The target is a DUF2577 domain-containing protein from Bacillota, and the sequence shown may be just one domain of it.

Target sequence: MADLVEALKQLSAETGAGLNPVIIATGVVVSVDPLKIQIDQKTTLLELMLRLTNAVKDHTTEVVIPPVVDSNGDYSSGTYTITIKNGLKIGESVFMIRDQGGQKYTVIDRT

The starting binder is an antibody Fv: VH: QVQLVQSGPEVKKPGTSMKISCKASGFDFSKSSMQWVRQARGQRLEWIGWINKDGRFTNYAQKFQERVTITRDMSTSTAYMELSSLRSEDTAVYYCAALDSTYGLLLYWGQGTLVTVSS VL: DIQMTQSPSSLSASVGDRVTITCRASQSITDYLNWYQQKPGRAPKLLIYAAFNLQSGVPSRFSGSGSGTDFTLTISSLQPEDFATYYCQQNSEVPATFGQGTKLEIK

Folding the sequences together gives this model.
């Protein structure tokens, strides 16, 4: 009497496939502008399918430099904007998460 | 410290194949894409193709797409490039190179392998 | 494929001179441009990456500039060991094509 168990397995598999679950994926950068990431020998993700974290793109941030005294005795402190150069390069391997629904990939970081 | 050591020079007849090895040491081979470049005498450097760090992806320049195969062996830390249907125009020095993809800051090159294709 | 064109094809200069070599891409590559130095019988050596970043161990007399399609390598005060051929390479997309090279001869 394994018929119920097999039916439940089949229903679970069919339900999962229909929801397009979140999937971890890897790929390699083949173009950086426009961004293209190859995920297998036949499939290359185009820029419109991709969302980038700050770990894989150039971005700016603010830093606060605490007060220091220069050689003239003047105080120097402030908030400065810096650029973090995290942009992807061709040949780099990336780790990605495919969003539920299968339409977008979030590029998390290099592997 | 870091080395890419390529196999020795080859002399080949037209229509045959050649396969060059590139053995890595002094860095983590499993974290680096391996690429291949050639240079004919008096000519520019010509990008052939690469294989990504885990070996899942290869890309070749269109000119070589039908004739080149790039592979890697993690157990021996060695990359390979095979070029088939050799012609006299394939006479060149072939280089392997390792790209440090973490920040794109380092590129290690092999010493080069001269391949001569003549009748 | 992105075509890379260097200028001049060769030049002669004296020790102490400021030398400028240019590279033009057939389409925008943003700043994905590398410069290499190659001496006869040797593999290329990376000098500059991402258009203007000096590779570790490269003398500060070398500098790079440009973005988009037009790029420049400058040697501010030429030294005898700078005799070589210089190549640009785009790494914006595969295939990562090279320029034809600029041969620098020192008088």
């Amino acid at each position: 009497m394994a018929d119920l168990v097999e039916a439940l397995k089949q229903l679970s598999a069919e339900t999962g496939a229909g929801l397009n679950p979140v999937i971890i994926a890897t790929g390699v950068v083949v173009s950086v502008d426009p961004l293209k990431i190859q995920i297998d020998q036949k499939t290359t993700l185009l820029e419109l399918m991709l969302r980038l974290t700050n770990a894989v793109k150039d971005h700016t941030t603010e830093v606060v430099i605490p007060p220091v005294v220069d050689s003239n005795g003047d105080y120097s402190s402030g908030t400065y904007t810096i650029t973090i150069k995290n942009g992807l390069k061709i040949g780099e391997s990336v780790f990605m998460i495919r969003d539920q629904g299968g339409q977008k990939y979030t590029v998390i970081d290099r592997t | 410290q870091v080395q890419l050591v390529q196999s020795g020079p080859e002399v080949k007849k037209p229509g045959t194949s050649m396969k060059i090895s590139c053995k890595a040491s002094g860095f983590d081979f499993s974290k680096s894409s391996m690429q291949w470049v050639r240079q004919a005498r008096g000519q520019r450097l010509e990008w052939i193709g690469w294989i990504n760090k885990d070996g899942r992806f290869t890309n070749y320049a269109q000119k070589f797409q039908e004739r080149v195969t790039i592979t890697r062996d993690m157990s021996t830390s060695t990359a390979y490039m095979e070029l088939s249907s050799l012609r006299s125009e394939d006479t060149a020095v072939y280089y392997c190179a390792a790209l440090d993809s973490t920040y794109g800051l380092l590129l290690y090159w092999g010493q080069g392998t001269l391949v001569t294709v003549s009748s | 494929d992105i075509q890379m064109t260097q200028s001049p094809s060769s030049l002669s200069a004296s020790v102490g001179d400021r030398v400028t070599i240019t590279c033009r891409a057939s389409q925008s590559i943003t700043d994905y441009l590398n410069w290499y130095q190659q001496k006869p019988g040797r593999a290329p050596k990376l000098l500059i990456y991402a258009a203007f970043n000096l590779q570790s161990g490269v003398p500060s007399r070398f500098s790079g500039s440009g973005s988009g399609t037009d790029f420049t390598l400058t040697i501010s005060s030429l030294q005898p060991e700078d005799f070589a051929t210089y190549y640009c390479q785009q790494n914006s997309e595969v295939p990562a094509t090279f320029g034809q090279g600029t041969k620098l001869e020192i008088k």

The site comprises target residues T26–D33, Q38–Q41, L88–S93, R110 and T111, mostly in strands and otherwise in loops. At the start, CDR-H2 covers V28 and its neighbors, while CDR-L3 pairs its backbone with V30 and V32. Binder residues are marked VH or VL and numbered sequentially along each chain, and unmarked residues belong to the target.

All structures here are computed, and every effect on binding is estimated from those models rather than measured.

## Round 1: VL 94

What does VL V94L do in CDR-L3?

Prediction: The calculation has no real preference. Leucine keeps the backbone hydrogen bond and packing with V30 and also reaches I90, while VH K53 loses several contacts with S93 and T111. The starting design remains the running best.

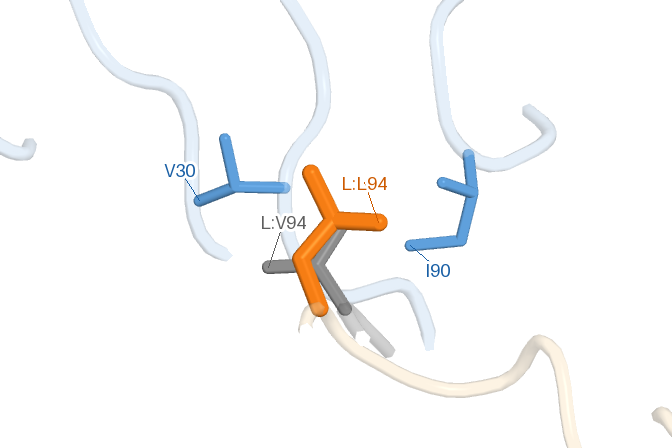
VL V94L beside target V30 and I90, with the old side chain gray, the new one orange and target residues blue. The close-ups each come from a single predicted structure, whose polar contacts are dashed; the discussion ignores those that don't recur across predictions.

## Round 2: VH 33

How does VH S33N fare in CDR-H1?

Prediction: It is favored by the calculation and becomes the running best. Serine only grazes G91, whereas the longer asparagine hydrogen-bonds to its backbone. Glycine has no side chain to engage, so this bond plausibly explains the gain, which comes despite the same VH K53 losses as in round 1.

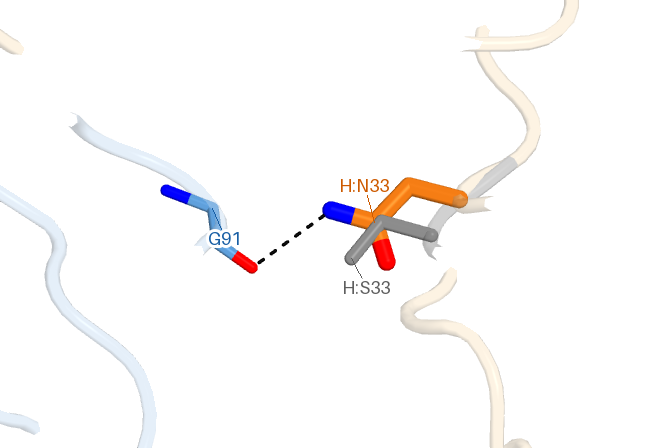
VH S33N beside target G91.

## Round 3: VL 32

What follows from VL Y32M in CDR-L1?

Prediction: The result is essentially unchanged, and tyrosine stays. Methionine still packs against V32 but gives up the contact with K89 and the hydrogen bond to the L88 backbone, suggesting that those two contribute little.

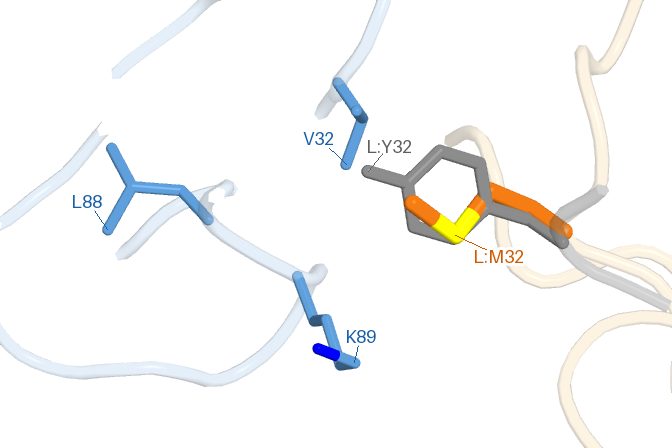
VL Y32M with target V32, L88 and K89.

## Round 4: VH 57 and 104

What about VH F57L/G104P, in CDR-H2 and CDR-H3?

Prediction: The calculation favors the pair, and both are carried forward. Leucine keeps phenylalanine's packing on G27 and V28, trading Q38 and I39 for D40. Next door, VH R56 gains a hydrogen bond to the T26 backbone and the VH T58 backbone gains one to Q38, although VL Y32 loses its bond to L88.

VH G104 only brushes I90, and proline makes no lasting contact. The smaller leucine may let CDR-H2 settle closer, or proline may stiffen CDR-H3, but their effects cannot be separated.

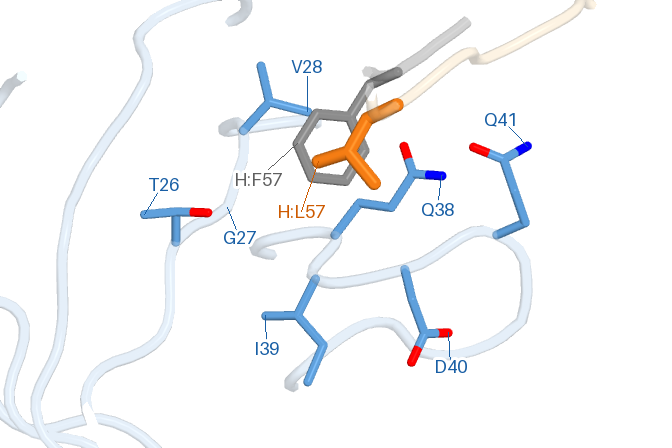
VH F57L with target T26–V28 and Q38–Q41.

## Round 5: VH 57 and 102

How does the design respond to VH L57A/T102S?

Prediction: This pair is strongly disfavored by the calculation and is dropped. Alanine retains only V28 of leucine's three partners, while serine in CDR-H3 skims K89, where threonine has no stable contact.

The binder shifts, and VH N33, VH K53 and VH R56 each lose a hydrogen bond to the target backbone. New contacts, including a salt bridge from VL E93 to K36, do not compensate.

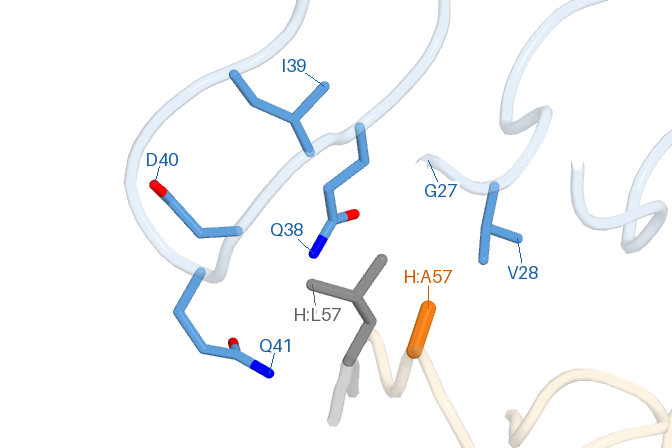
VH L57A with target G27, V28 and Q38–Q41.

## Round 6: VH 56 to 58

What happens with VH R56Q/L57Y/T58Y, three neighbors in CDR-H2?

Prediction: The calculation disfavors them by a wide margin, and none is kept. Arginine hydrogen-bonds to T26 and to the backbones of T26 and I39, whereas glutamine barely reaches the target. VH Y57 takes over those bonds and packs broadly. VH Y58 rests against Q41 but loses threonine's side-chain bond to it and the backbone bond to Q38.

Supplying the same hydrogen bonds from another position is apparently not enough, though no single substitution can be blamed.

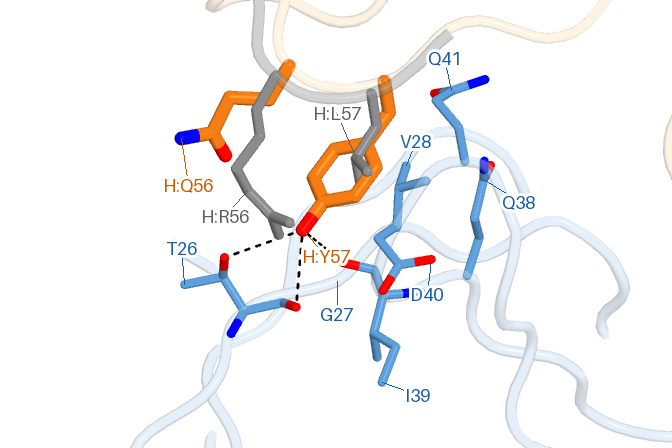
VH L57Y and VH R56Q with target T26–V28 and Q38–Q41.

## Round 7: VH 99 and VL 92

Where does VH L99I with VL S92P lead?

Prediction: Strongly disfavored by the calculation, the pair yields no reliable binding pose and is discarded. VH L99 in CDR-H3 has no regular partner, but VL S92 bonds backbone to backbone with V32. Proline lacks an amide hydrogen and restricts backbone shape, making it the likelier cause, though it is not tested alone.

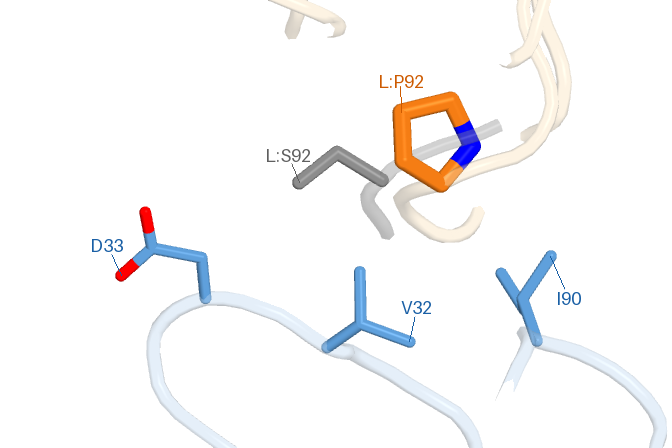
VL S92P with target V32, D33 and I90.

## Round 8: VL 91

What is the effect of VL N91T in CDR-L3?

Prediction: It is neither favored nor disfavored, so the running best stands. Threonine packs on I90 just as asparagine does. Added packing of VH N52 on V28 and VH K53 on T111 brings no clear benefit.

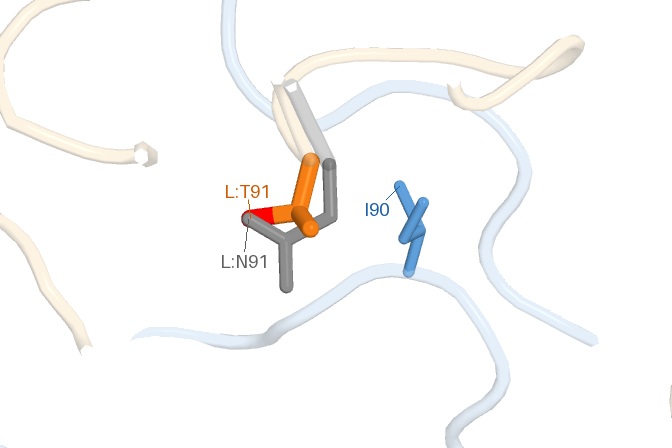
VL N91T beside target I90.

## Round 9: VH 57 and 102

How does VH L57Q/T102Y compare?

Prediction: The calculation heavily disfavors it, and it is set aside. Glutamine leaves G27 and V28, lying against Q38 and D40 and bonding to the I39 backbone. VH R56 loses all its bonds to T26 and I39. Neither residue at VH 102 holds a target contact, so the polar glutamine, which may displace its neighbor, is the more likely cause.

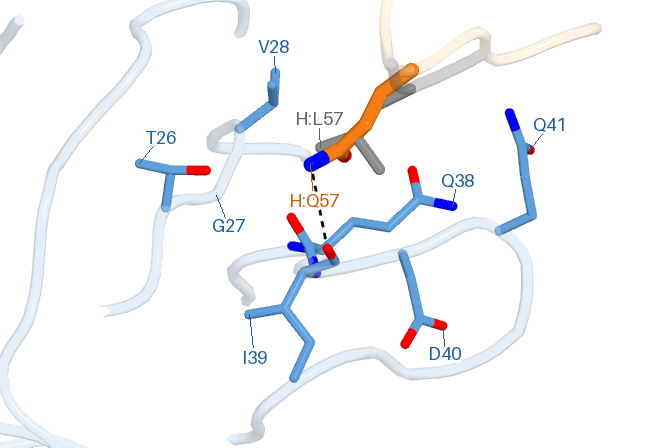
VH L57Q with target T26–V28 and Q38–Q41.

## Round 10: VH 56 and 58, VL 32

What comes of VH R56L/T58S together with VL Y32F?

Prediction: The set is sharply disfavored by the calculation and not retained. No dependable pose emerges, so new contacts cannot be read. Leucine's side chain cannot make arginine's hydrogen bonds to T26 and I39, which may matter most. By comparison, serine keeps a hydroxyl that could meet Q41, and phenylalanine keeps a ring for V32.

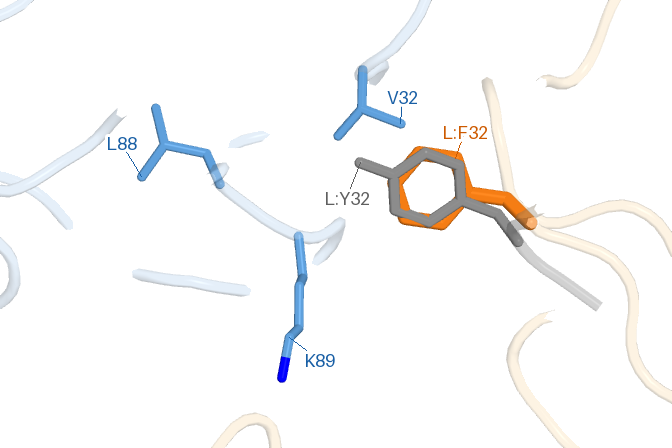
VL Y32F with target V32, L88 and K89.

## Round 11: VH 102

What does VH T102S do alone?

Prediction: The calculation is indifferent, and threonine remains. Neither residue touches the target consistently. This points to VH L57A as the main source of the loss in round 5.

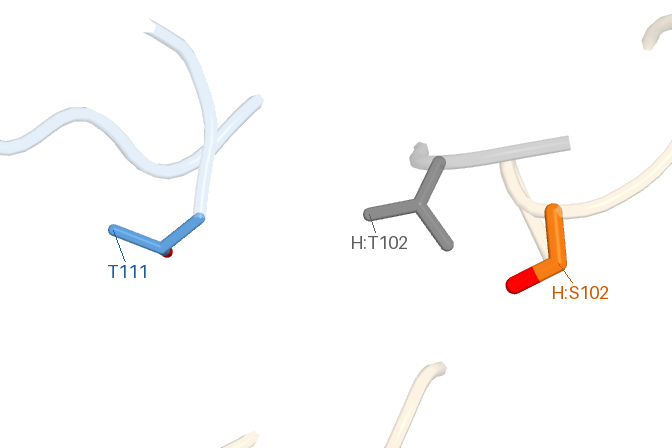
VH T102S shown with target T111.

## Round 12: VH 57 and VL 94

How is VH L57I with VL V94F received?

Prediction: The combination is disfavored by the calculation and left behind. Isoleucine exchanges G27 for Q38, the VH T58 backbone loses its bond to Q38, and VH W50 moves from I90 to V28. Phenylalanine keeps the V30 contacts and adds I90. Either isoleucine's branching near the backbone or the bulky ring could be responsible.

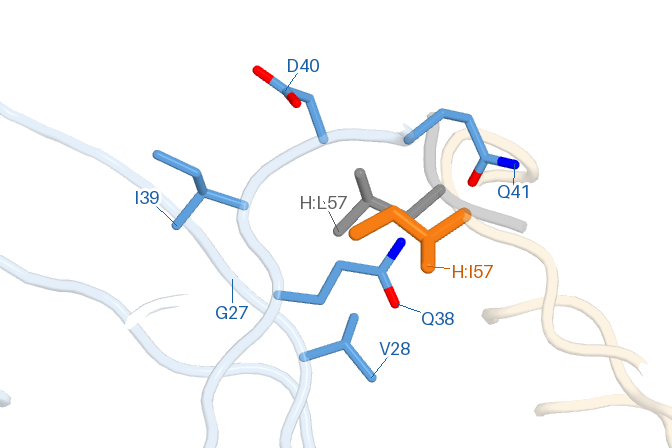
VH L57I with target G27, V28 and Q38–Q41.

## Round 13: VL 92

What changes with VL S92L?

Prediction: The outcome is about level, and serine is retained. Leucine preserves the backbone bond with V32 and adds packing on it, while VL Y32 regains its bond to L88. Together with round 7, this suggests that the backbone matters more here than the side chain.

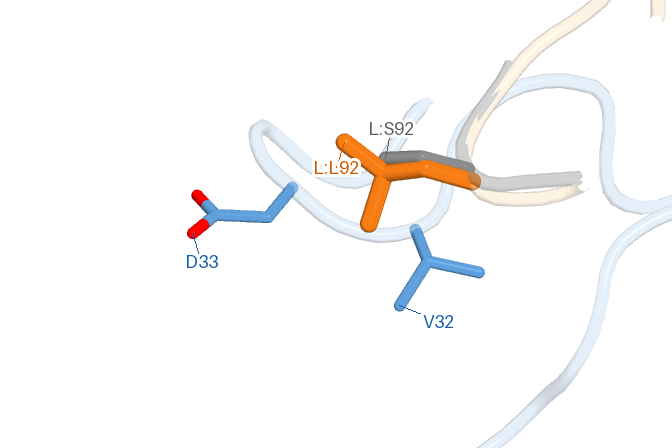
VL S92L with target V32 and D33.

## Round 14: VH 58 and 99

Where does VH T58A/L99V leave the design?

Prediction: The calculation rates it much like the running best, which stays. Alanine loses the side-chain bond to Q41 but keeps the backbone bonds to Q38 and Q41, so the hydroxyl seems dispensable. Valine, like leucine, makes no steady contact.

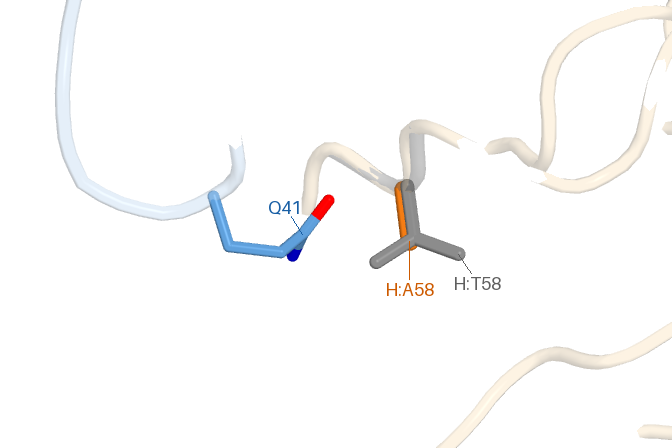
VH T58A beside target Q41.

## Round 15: VH 99 and 101, VL 91

What results from VH L99F/S101A combined with VL N91T?

Prediction: The three are favored by the calculation and form the new running best. Neither old CDR-H3 residue holds a steady contact. Now phenylalanine grazes I90, alanine packs on G91 and E92, and VH T102 gains a hydrogen bond to E92. VL T91 still packs on I90.

Since VL N91T alone is neutral in round 8, the gain probably involves a closer fit of CDR-H3, though neither VH substitution is isolated.

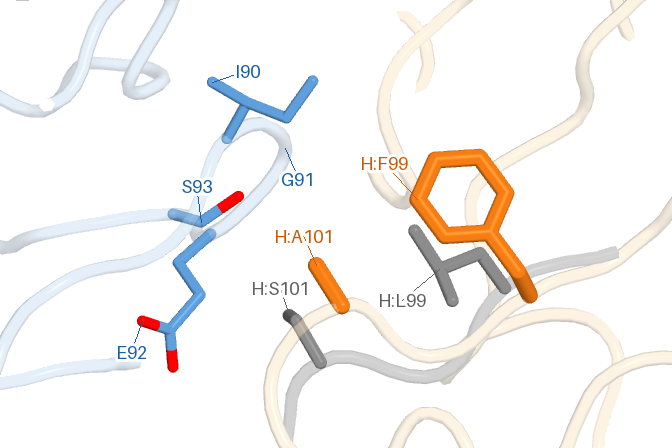
VH S101A and VH L99F with target I90, G91, E92 and S93.

## Round 16: VL 94

How does VL V94L fare in this background?

Prediction: Again the calculation leans neither way, and valine stays. Both residues pack on V30 and share a backbone bond with it, so the extra carbon appears to add little.

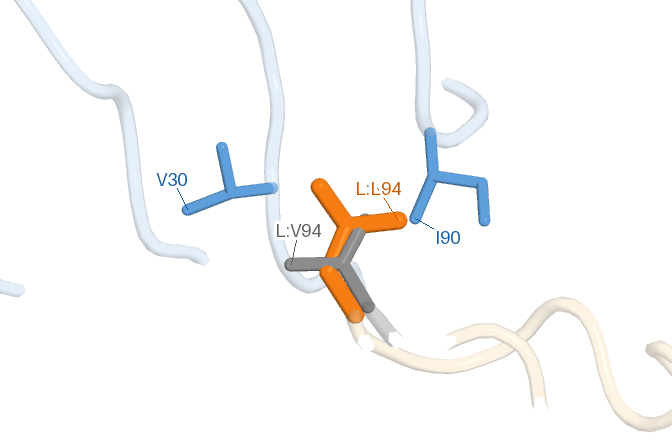
VL V94L with target V30 and I90.

## What the target wants

The overall best is the round 15 design, carrying VH S33N/F57L/L99F/S101A/G104P and VL N91T. It is strongly favored over the start, and its modelled interface is confident.

Final sequence: VH: QVQLVQSGPEVKKPGTSMKISCKASGFDFSKSNMQWVRQARGQRLEWIGWINKDGRLTNYAQKFQERVTITRDMSTSTAYMELSSLRSEDTAVYYCAAFDATYPLLLYWGQGTLVTVSS VL: DIQMTQSPSSLSASVGDRVTITCRASQSITDYLNWYQQKPGRAPKLLIYAAFNLQSGVPSRFSGSGSGTDFTLTISSLQPEDFATYYCQQTSEVPATFGQGTKLEIK

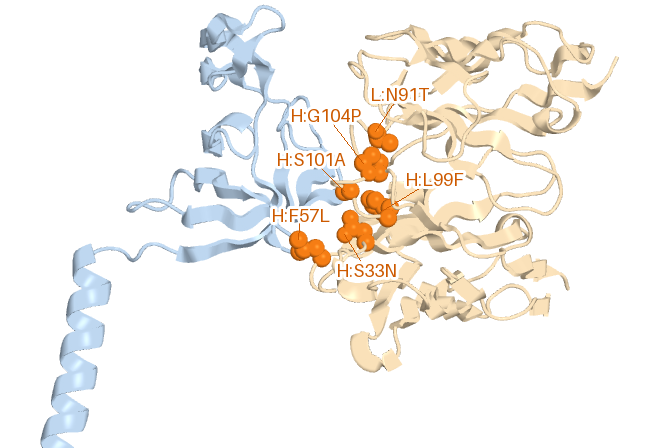
The final complex, with the target pale blue, the binder pale orange and side chains that differ from the start as orange spheres.

The predictions favor a binder that hydrogen-bonds to the target's exposed backbone and covers the nonpolar V28 and I90. In CDR-H2, that means arginine at VH 56 for T26 and I39, leucine at VH 57 over G27 and V28, and the VH 58 backbone against Q38 and Q41. VH W50, never varied, spans V28, I90 and G91.

Around G91 and E92, the calculation favors asparagine at VH 33 and, as part of a group, a small alanine at VH 101 with phenylalanine at VH 99. VL 92 and VL 94 hold V32 and V30 through their backbones, and both tolerate leucine.

The changes to avoid, all tested alongside other substitutions, are replacing VH R56, putting a tiny or polar side chain at VH 57, and placing proline at VL 92. Isoleucine at VH 57 with phenylalanine at VL 94 is also disfavored, though less severely.